Biochemist: The target is a carrier domain-containing protein from Streptomyces: MNEQESVAREMTAIWCEVLDLGADEMDPDESLFEVGGTSLQAVKLMTRIQEAFGVELELTVVFAEGSVARLTELVEADLLAELDALEPAEVERLLREEAQNG

The starting nanobody, numbered sequentially, is: QVQLQESGGGLVAAGGSLRLSCAASGNTYNIAGTGWYRQAPGKERELVASILVDGTISYADSVKGRFTISRDNAKNTVYLAMASLKPEDTAVYYCAALNPLGGRRGGRTPSFVFYWGQGTQVTVSS

Modelled complex:
């Protein structure tokens, strides 16, 4: 039950919902372009991914390169980068300040 | 959206022990740190203990040596083990999680969100 497995599982659910597929009807390596998807579906994927993970992806990347596997990799990399960019002292400061702010 | 639920509070005699739990659900993928806070009536809320994603732990001076924070990632739960409790530890205890949202949205300044639990009462009788 690690975070990487959880991202892939949720990405698969998002993909299948947007494209109206059963899980056994999708190939995790085929992009939206390769399966004949539309730009509207790419926008829906972008929106659902942003809502689920807080990650903003470019439309061209989602449409042309975005498969379940690739989108999972991009989301995982972005989440890791966001956490790695935070200094522990800054996180501690934010936690301490929140006591006073709210 | 993250939901936090505290549990484990109650009434305990001075010198006793309790273990609080903070269970997280929802989109827990990007929590940078979790803090335990307490607030007694008429007093300011204070940070009691924190645990960061990298494992860094910190305590308020008033609880060092008596309280222990820990995390079970498989259950998405952060614990506060409280020992040698004193009447002055009486308070509502809250957990909060810090989530760094969307720092790369078109180059805009990163924002942070705190998610708070509802709180659990700890009462230490003399």
């Amino acid at each position: 039950m690690n975070e990487q497995e959880s991202v892939a599982r949720e990405m698969t659910a998002i993909w299948c919902e947007v494209l109206d597929l059963g899980a056994d009807e999708m190939d995790p390596d085929e992009s939206l372009f390769e399966v004949g998807g539309t730009s509207l579906q790419a926008v829906k994927l972008m929106t659902r991914i942003q809502e689920a993970f807080g990650v903003e992806l470019e439309l061209t990347v989602v449409f042309a390169e975005g498969s379940v596997a690739r989108l999972t990799e991009l989301v995982e990399a972005d989440l890791l980068a966001e956490l790695d960019a935070l200094e522990p002292a800054e996180v501690e400061r934010l936690l301490r300040e929140e006591a006073q702010n709210g | 959206q993250v939901q936090l639920q505290e549990s484990g509070g109650g009434l305990v005699a001075a010198g006793g022990s309790l273990r609080l739990s903070c269970a997280a659900s929802g989109n827990t993928y990007n929590i940078a740190g979790t803090g335990w806070y307490r607030q007694a009536p008429g007093k300011e809320r204070e940070l009691v203990a924190s645990i960061l994603v990298d494992g860094t732990i910190s305590y308020a001076d008033s609880v060092k040596g008596r309280f222990t924070i820990s995390r079970d990632n498989a259950k998405n739960t952060v614990y506060l083990a409280m020992a040698s409790l004193k009447p002055e530890d009486t308070a509502v205890y809250y957990c909060a999680a810090l989530n760094p949202l969307g720092g790369r949205r078109g180059g805009r300044t990163p924002s942070f969100v705190f998610y708070w639990g509802q709180g659990t009462q700890v009462t230490v009788s003399s």

Structural biologist: All structures and binding effects here are computed and would need experiments to confirm them.

Biochemist: With Gly35→Ser in CDR1 and Asp54→Val and Ser58→Tyr in CDR2, is the nanobody expected to keep, gain or lose binding?

Structural biologist: It is likely to lose binding, so the starting design remains the incumbent, our best so far. Ser58 originally hydrogen-bonds to target Glu92, which a bulky tyrosine might disrupt, but the candidate has no reliable pose to show that.

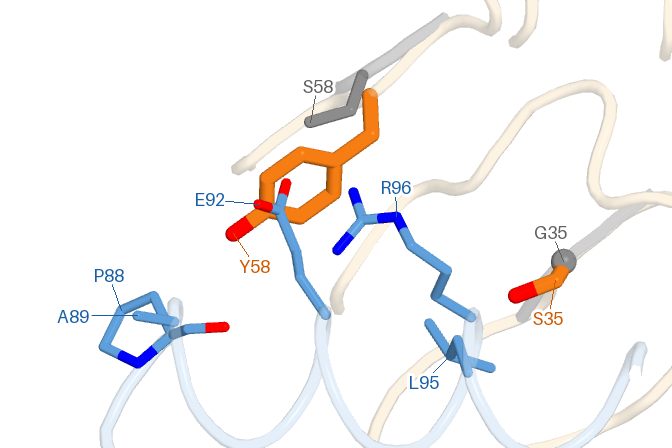
Ser58→Tyr and Gly35→Ser overlaid on the earlier pose near target Glu92 and Leu95, with old side chains gray, new ones orange and target residues blue. The close-ups each come from a single predicted structure, whose polar contacts are dashed; the text follows the consensus of the predictions, so the two can differ.

Biochemist: Should Gly33→Trp, Ser50→Leu, Leu52→Met and Arg105→Tyr, spanning all three CDRs, bind worse than the incumbent?

Structural biologist: Yes, far worse by prediction, with no dependable pose. Gly33 and Ser50 lie beside target Leu95, where larger side chains may not fit. Leu52's packing against target Pro88, Val91 and Glu92 is also at stake.

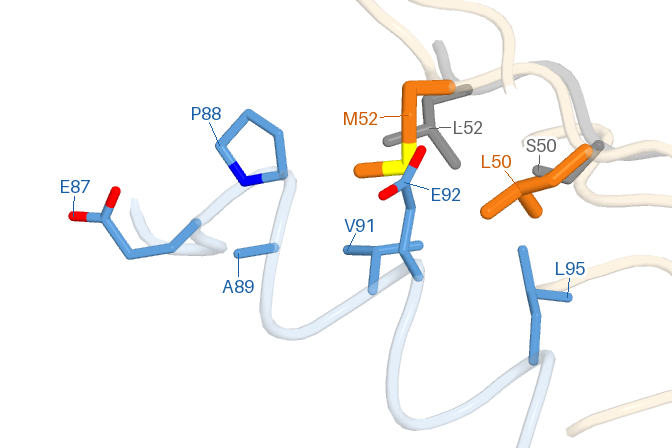
Leu52→Met and Ser50→Leu overlaid on the earlier pose near target Pro88, Val91, Glu92 and Leu95.

Biochemist: What is the net effect of Asn27→Ser in CDR1 with Leu98→Ala and Gly103→Arg in CDR3?

Structural biologist: Essentially none is predicted, and the incumbent stays. Ser27 gives up a hydrogen bond to target Ala52's backbone, Ala98 loses packing against target Val91 and Leu94, and Arg103 only grazes the target. Those contacts seem dispensable here.

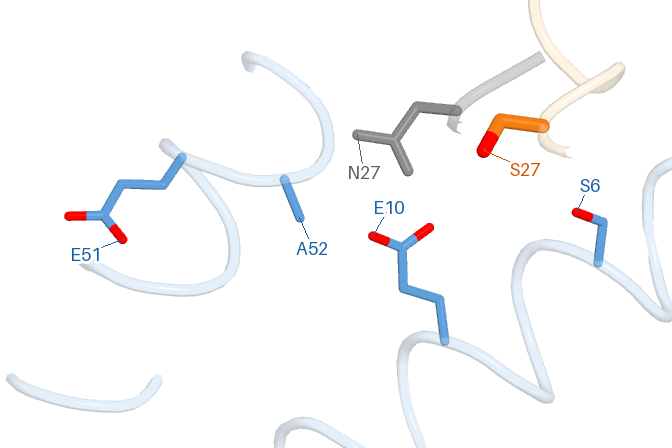
Asn27→Ser near target Ser6 and Ala52.

Biochemist: Identify the impact of Val53→His and Thr56→Glu, both in CDR2.

Structural biologist: Predicted binding strength increases, making this the incumbent. Val53 only brushes target Leu83, whereas histidine packs against it and hydrogen-bonds to target Asp84. A ring with polar nitrogens suits that greasy and acidic pair. Glu56 remains marginal, so His53 is the likelier contributor.

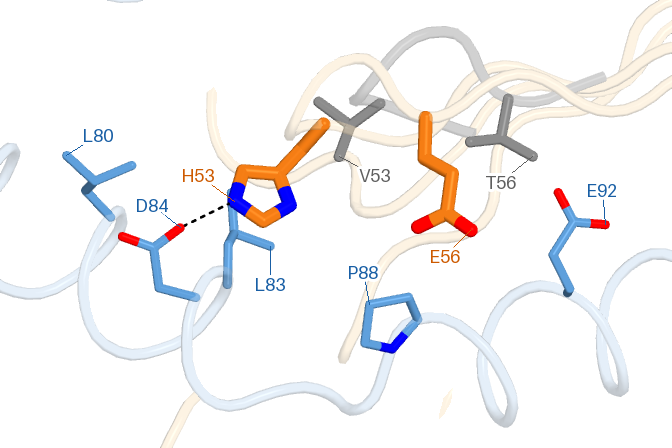
Val53→His and Thr56→Glu near target Leu83, Asp84 and Pro88.

Biochemist: Would Ser58→Asp in CDR2, with Arg104→Gly and Val113→Thr in CDR3, keep, gain or lose binding?

Structural biologist: It is likely to keep it, leaving the incumbent in place. Asp58 forms a salt bridge with target Arg96, but trades the hydrogen bond to target Glu92 for a close like charge. These may cancel. Neither CDR3 replacement makes steady contact.

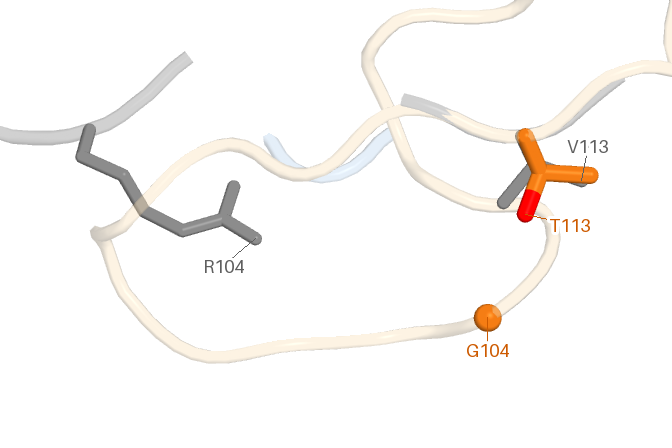
Arg104→Gly and Val113→Thr, with the old binder overlaid on the new pose and no target residue close enough to draw.

Biochemist: Should Gly33→Ala in CDR1, Ile57→Thr in CDR2 and Pro100→Leu in CDR3 bind worse?

Structural biologist: No, it should bind better, and all three carry forward. Alanine's methyl packs against target Leu95, which glycine hardly reaches. Leu100 keeps proline's contact with target Leu83 and extends to Glu82. Both plausibly fill gaps along the target's helices. Thr57 makes no steady contact, while binder Tyr29 gains a hydrogen bond to target Glu10.

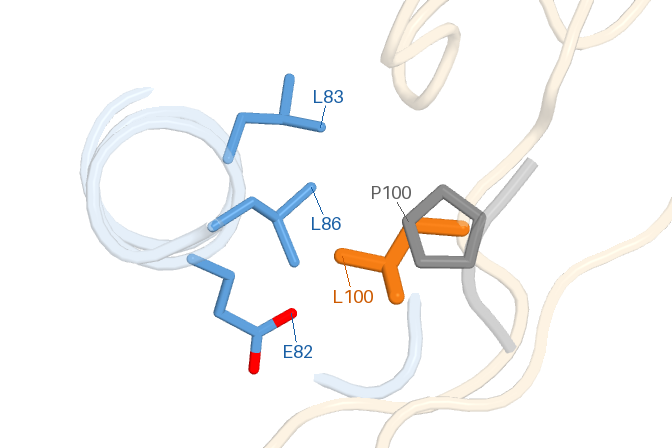
Pro100→Leu near target Glu82, Leu83 and Leu86.

Biochemist: What is the net effect of Asn27→Asp and Tyr29→His in CDR1 with Phe114→Pro in CDR3?

Structural biologist: A predicted net loss. Tyr29 packs against target Ser6, Val7, Phe53 and Leu79 and hydrogen-bonds to Glu10 and the Ala52 backbone; histidine keeps none of this. Pro114 loses phenylalanine's packing on target Leu94 and Leu95, and position 27 stays peripheral. Losing either large ring could explain the decline.

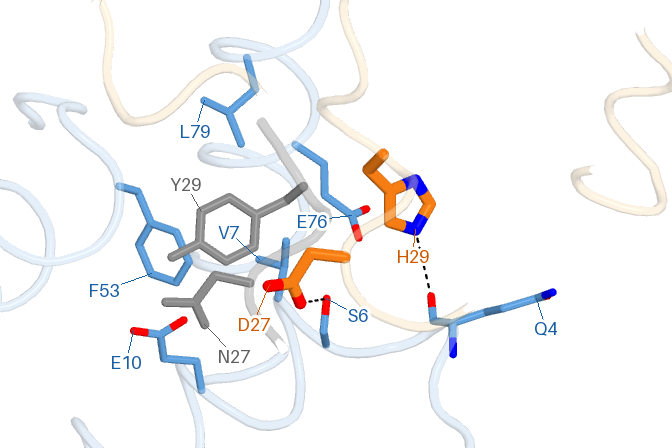
Tyr29→His and Asn27→Asp near target Ser6, Val7, Glu10, Phe53 and Leu79.

Biochemist: Identify the impact of Ala33→Tyr in CDR1 and Phe114→Arg in CDR3.

Structural biologist: Predicted binding strength falls sharply, and no trustworthy pose emerges. Both original residues pack against target Leu95. Tyrosine may overcrowd alanine's space, while arginine brings charge to a leucine-rich surface.

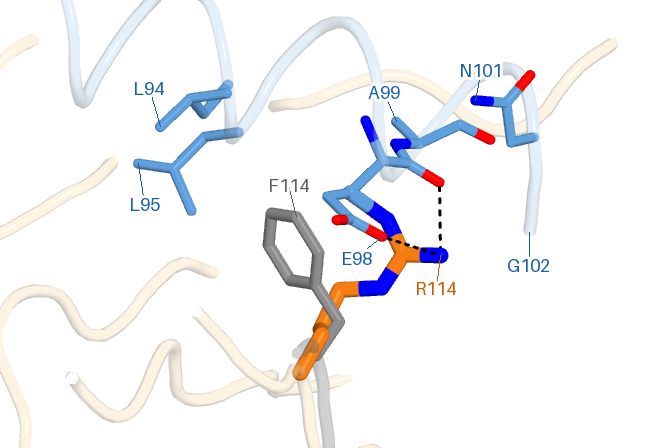
Phe114→Arg near target Leu94, Leu95 and Glu98.

Biochemist: Would Asn30→Glu, Ser50→Pro, Gly103→Ile and Phe114→Tyr, across the three CDRs, keep, gain or lose binding?

Structural biologist: It is likely to lose a great deal. Tyr114 hydrogen-bonds to target Leu94's backbone but no longer packs against Leu94 or Leu95. Pro50 presses against target Glu92 and Leu95, and may distort its own strand. Glu30 and Ile103 only skim the target, while binder Tyr29 loses its packing on target Leu79. Blame cannot be assigned singly.

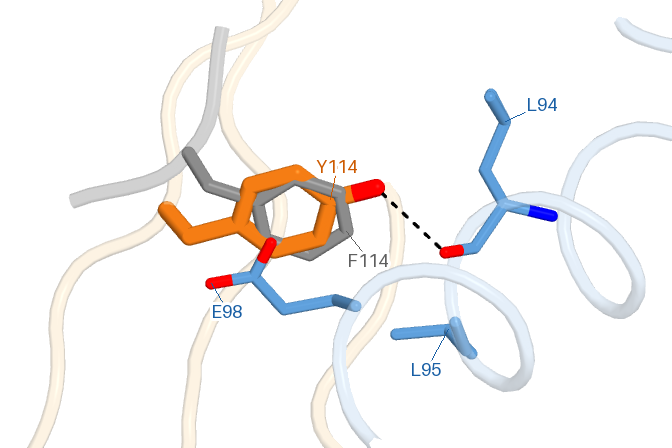
Phe114→Tyr near target Leu94, Leu95 and Glu98.

Biochemist: Should Asn30→Glu in CDR1, Leu52→Pro in CDR2 and Leu98→Gly in CDR3 bind worse?

Structural biologist: Yes, worse than the incumbent in the prediction. Pro52 surrenders packing against target Pro88 and Val91, Gly98 loses target Leu94, and Glu30 adds little. Binder His53 also loses its hydrogen bond to target Asp84. New contacts from binder Ser58 and Arg104 apparently fail to compensate.

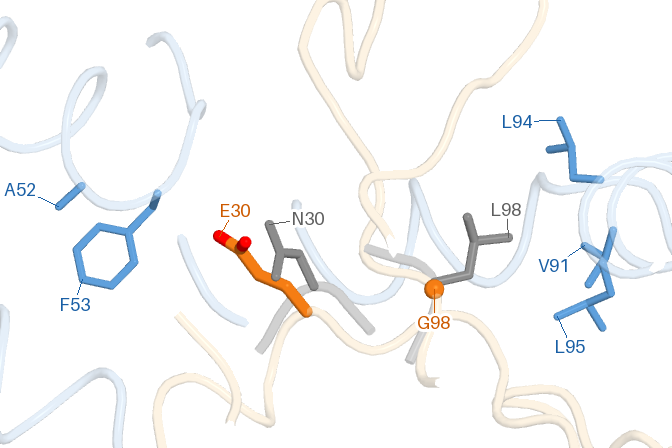
Asn30→Glu and Leu98→Gly near target Phe53, Val91 and Leu94.

Biochemist: What is the net effect of Thr28→Ile and Asn30→Arg in CDR1 with Arg108→Pro and Val113→Thr in CDR3?

Structural biologist: A predicted net gain, giving a new incumbent. Asn30 hardly reaches the target, but arginine packs against target Leu79 and Glu82, forms a salt bridge with Glu82, and hydrogen-bonds to the backbone of Phe53 and Gly54. Its long stem and positive tip suit this site. The other three make little or no contact, so Arg30 probably contributes most.

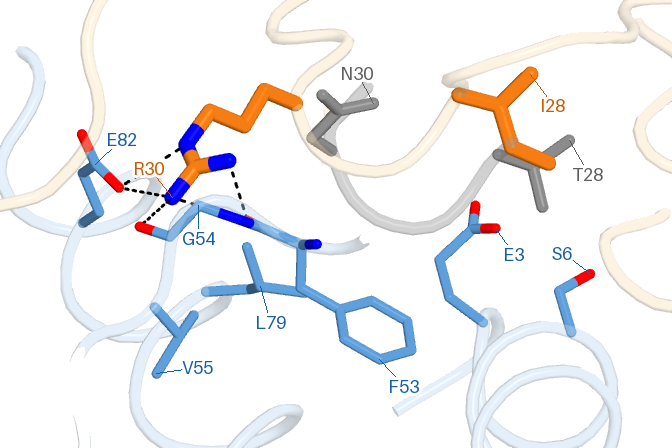
Asn30→Arg and Thr28→Ile near target Ser6, Phe53, Gly54, Leu79 and Glu82.

Biochemist: Identify the impact of Leu52→Gln in CDR2 with Leu98→Glu and Arg105→Thr in CDR3.

Structural biologist: Predicted binding strength increases, and this becomes the incumbent. Gln52 preserves packing against target Pro88 and Val91, while its amide adds a hydrogen bond to the Pro88 backbone. Binder Glu98 packs against target Val91 and Leu95 rather than Val91 and Leu94; the contacts reveal no benefit from its charge. Position 105 has no steady contact before or after.

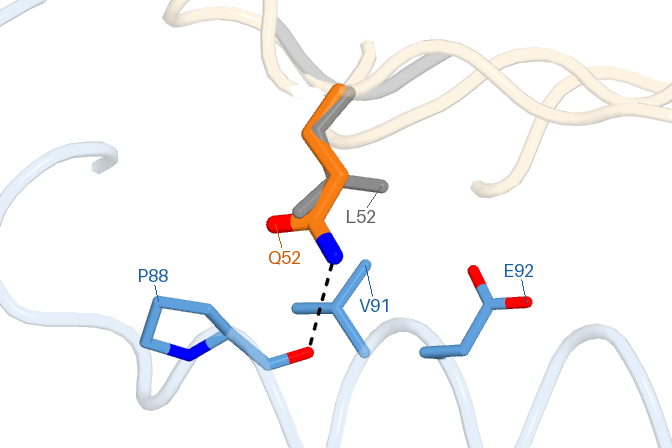
Leu52→Gln near target Pro88, Val91 and Glu92.

Biochemist: Would Gly26→Tyr in CDR1 and Ser50→Trp in CDR2 keep, gain or lose binding?

Structural biologist: It is likely to lose heavily. Ser50 hydrogen-bonds to target Glu92 in the incumbent. Tryptophan replaces that bond with packing on target Glu92, Leu95 and Arg96, perhaps wedging the partners apart, and binder Arg30 loses its packing on target Glu82. Tyr26 finds no steady partner.

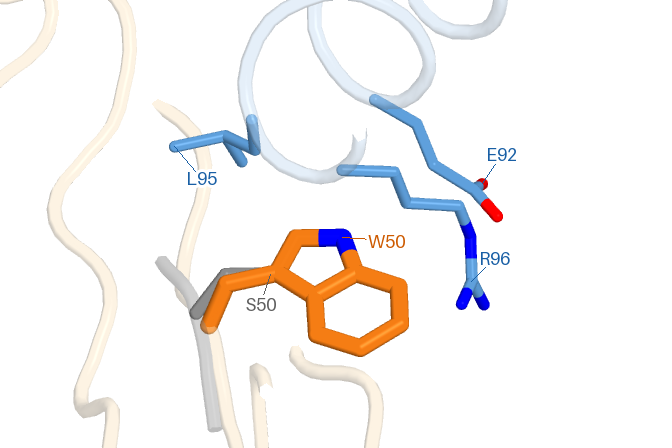
Ser50→Trp near target Glu92, Leu95 and Arg96.

Biochemist: Should Gly26→Lys in CDR1 and Phe114→His in CDR3 bind worse?

Structural biologist: Yes, it should be far worse, and its pose is uncertain. Gly26 only grazes target Glu5, though its flexibility may matter. Histidine, smaller and more polar than phenylalanine, probably covers target Leu94 and Leu95 poorly.

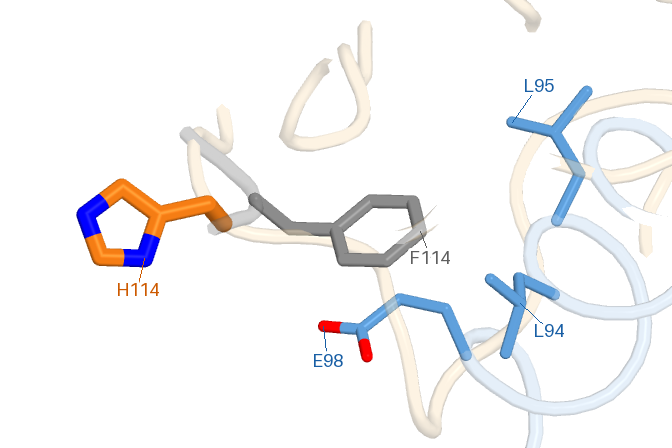
Phe114→His overlaid on the earlier pose near target Leu94, Leu95 and Glu98.

Biochemist: What is the net effect of Asn27→Ile and Arg30→Glu in CDR1 with His53→Ile in CDR2?

Structural biologist: A large predicted loss. Glu30 still packs against target Leu79, but loses the backbone hydrogen bonds and turns the salt bridge with target Glu82 into a like-charge encounter. Ile53 cannot hydrogen-bond to target Asp84, and Ile27 makes no steady contact. This fits an acidic patch favoring hydrogen-bond donors.

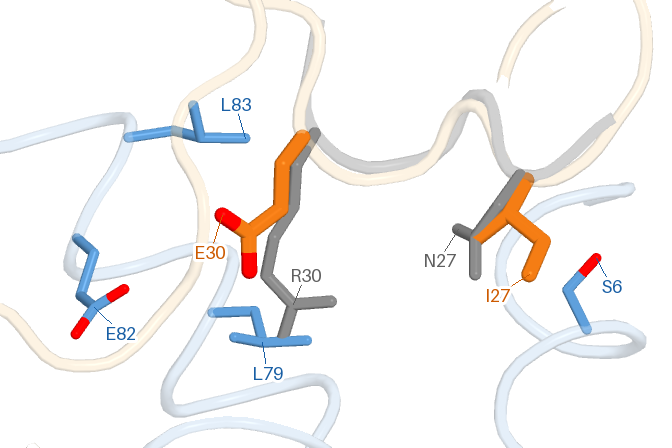
Arg30→Glu and Asn27→Ile near target Ser6, Leu79 and Glu82, with the old binder overlaid on the new pose.

Biochemist: Identify the impact of Ala33→Tyr in CDR1 with Arg104→Val and Phe114→Ile in CDR3.

Structural biologist: Predicted binding strength drops steeply, without a reliable pose. Arg104 has no steady contact to lose, so suspicion falls on crowding by Tyr33 near target Leu95, or on branched isoleucine failing to match phenylalanine's flat ring.

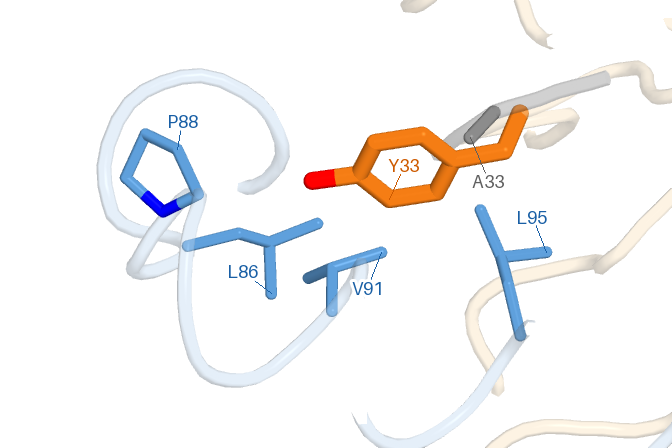
Ala33→Tyr near target Pro88, Val91 and Leu95.

Biochemist: Would Arg30→Val, Ala32→Phe, Gln52→Asn and Arg104→Lys, across the three CDRs, keep, gain or lose binding?

Structural biologist: It is likely to lose substantially, and no pose is convincing. Valine cannot reproduce Arg30's polar bonds, the shorter Asn52 may miss target Pro88's backbone, and Phe32 might crowd target Leu83, Leu86 and Val91.

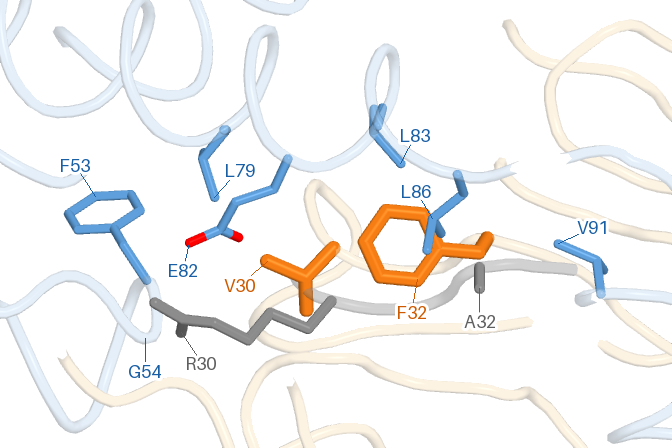
Arg30→Val and Ala32→Phe near target Phe53, Glu82, Leu83, Leu86 and Val91.

Biochemist: Should Ile31→Thr in CDR1 and Ser50→Glu in CDR2 bind worse?

Structural biologist: Yes, far worse by prediction. Position 31 only brushes target Leu83 either way. Glu50 packs against target Glu92 and Leu95, but replaces serine's hydrogen bond with a negative charge beside Glu92. Repulsion and added bulk are plausible causes.

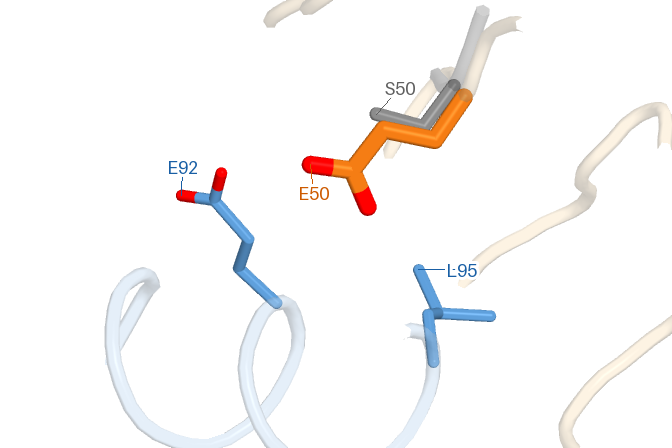
Ser50→Glu near target Glu92 and Leu95.

Biochemist: What is the net effect of Tyr29→Gly and Ile31→Val in CDR1 with Leu100→Thr and Phe114→Pro in CDR3?

Structural biologist: A large predicted loss, with no dependable pose. Ile31 is marginal, but the other substitutions shrink side chains that cover target Val7 and Phe53, Leu83 and Leu86, and Leu94 and Leu95, probably removing much of the hydrophobic contact.

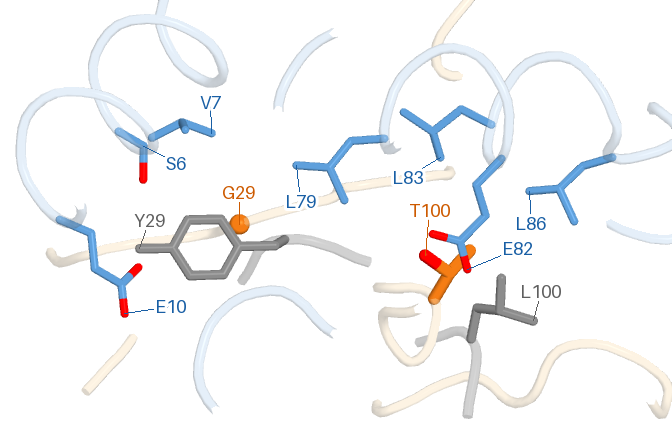
Tyr29→Gly and Leu100→Thr overlaid on the earlier pose near target Val7, Glu10, Leu79, Leu83 and Leu86.

Biochemist: Which design is best overall, and what does this target want?

Structural biologist: The candidate that adds Leu52→Gln, Leu98→Glu and Arg105→Thr is best, predicted to bind far better than the start through a confidently modelled interface: QVQLQESGGGLVAAGGSLRLSCAASGNIYRIAATGWYRQAPGKERELVASIQHDGETSYADSVKGRFTISRDNAKNTVYLAMASLKPEDTAVYYCAAENLLGGRTGGPTPSFTFYWGQGTQVTVSS

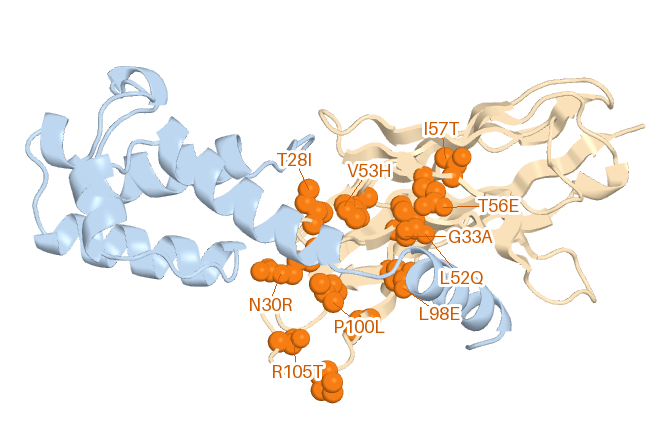
The final complex, with the target pale blue, the binder pale orange and side chains that differ from the start as orange spheres.

Structural biologist: Substitutions always come in groups, so individual roles are inferred. The predictions favor hydrophobic cover from binder Tyr29 on target Val7, Phe53 and Leu79, Leu100 on target Leu83 and Leu86, and Phe112 and Phe114 around target Leu94. Around these, they favor hydrogen-bond donors: Arg30 for target Glu82, His53 for Asp84, Gln52 for the Pro88 backbone, and Ser50 and Ser58 for Glu92. The unchanged framework residues Tyr37, Arg45, Leu47 and Trp116 hold the target's C-terminal end.

The predictions argue for keeping binder positions 33 and 50 small, and against acids at 30 or 50 or replacing Tyr29 or Phe114, even with another aromatic ring.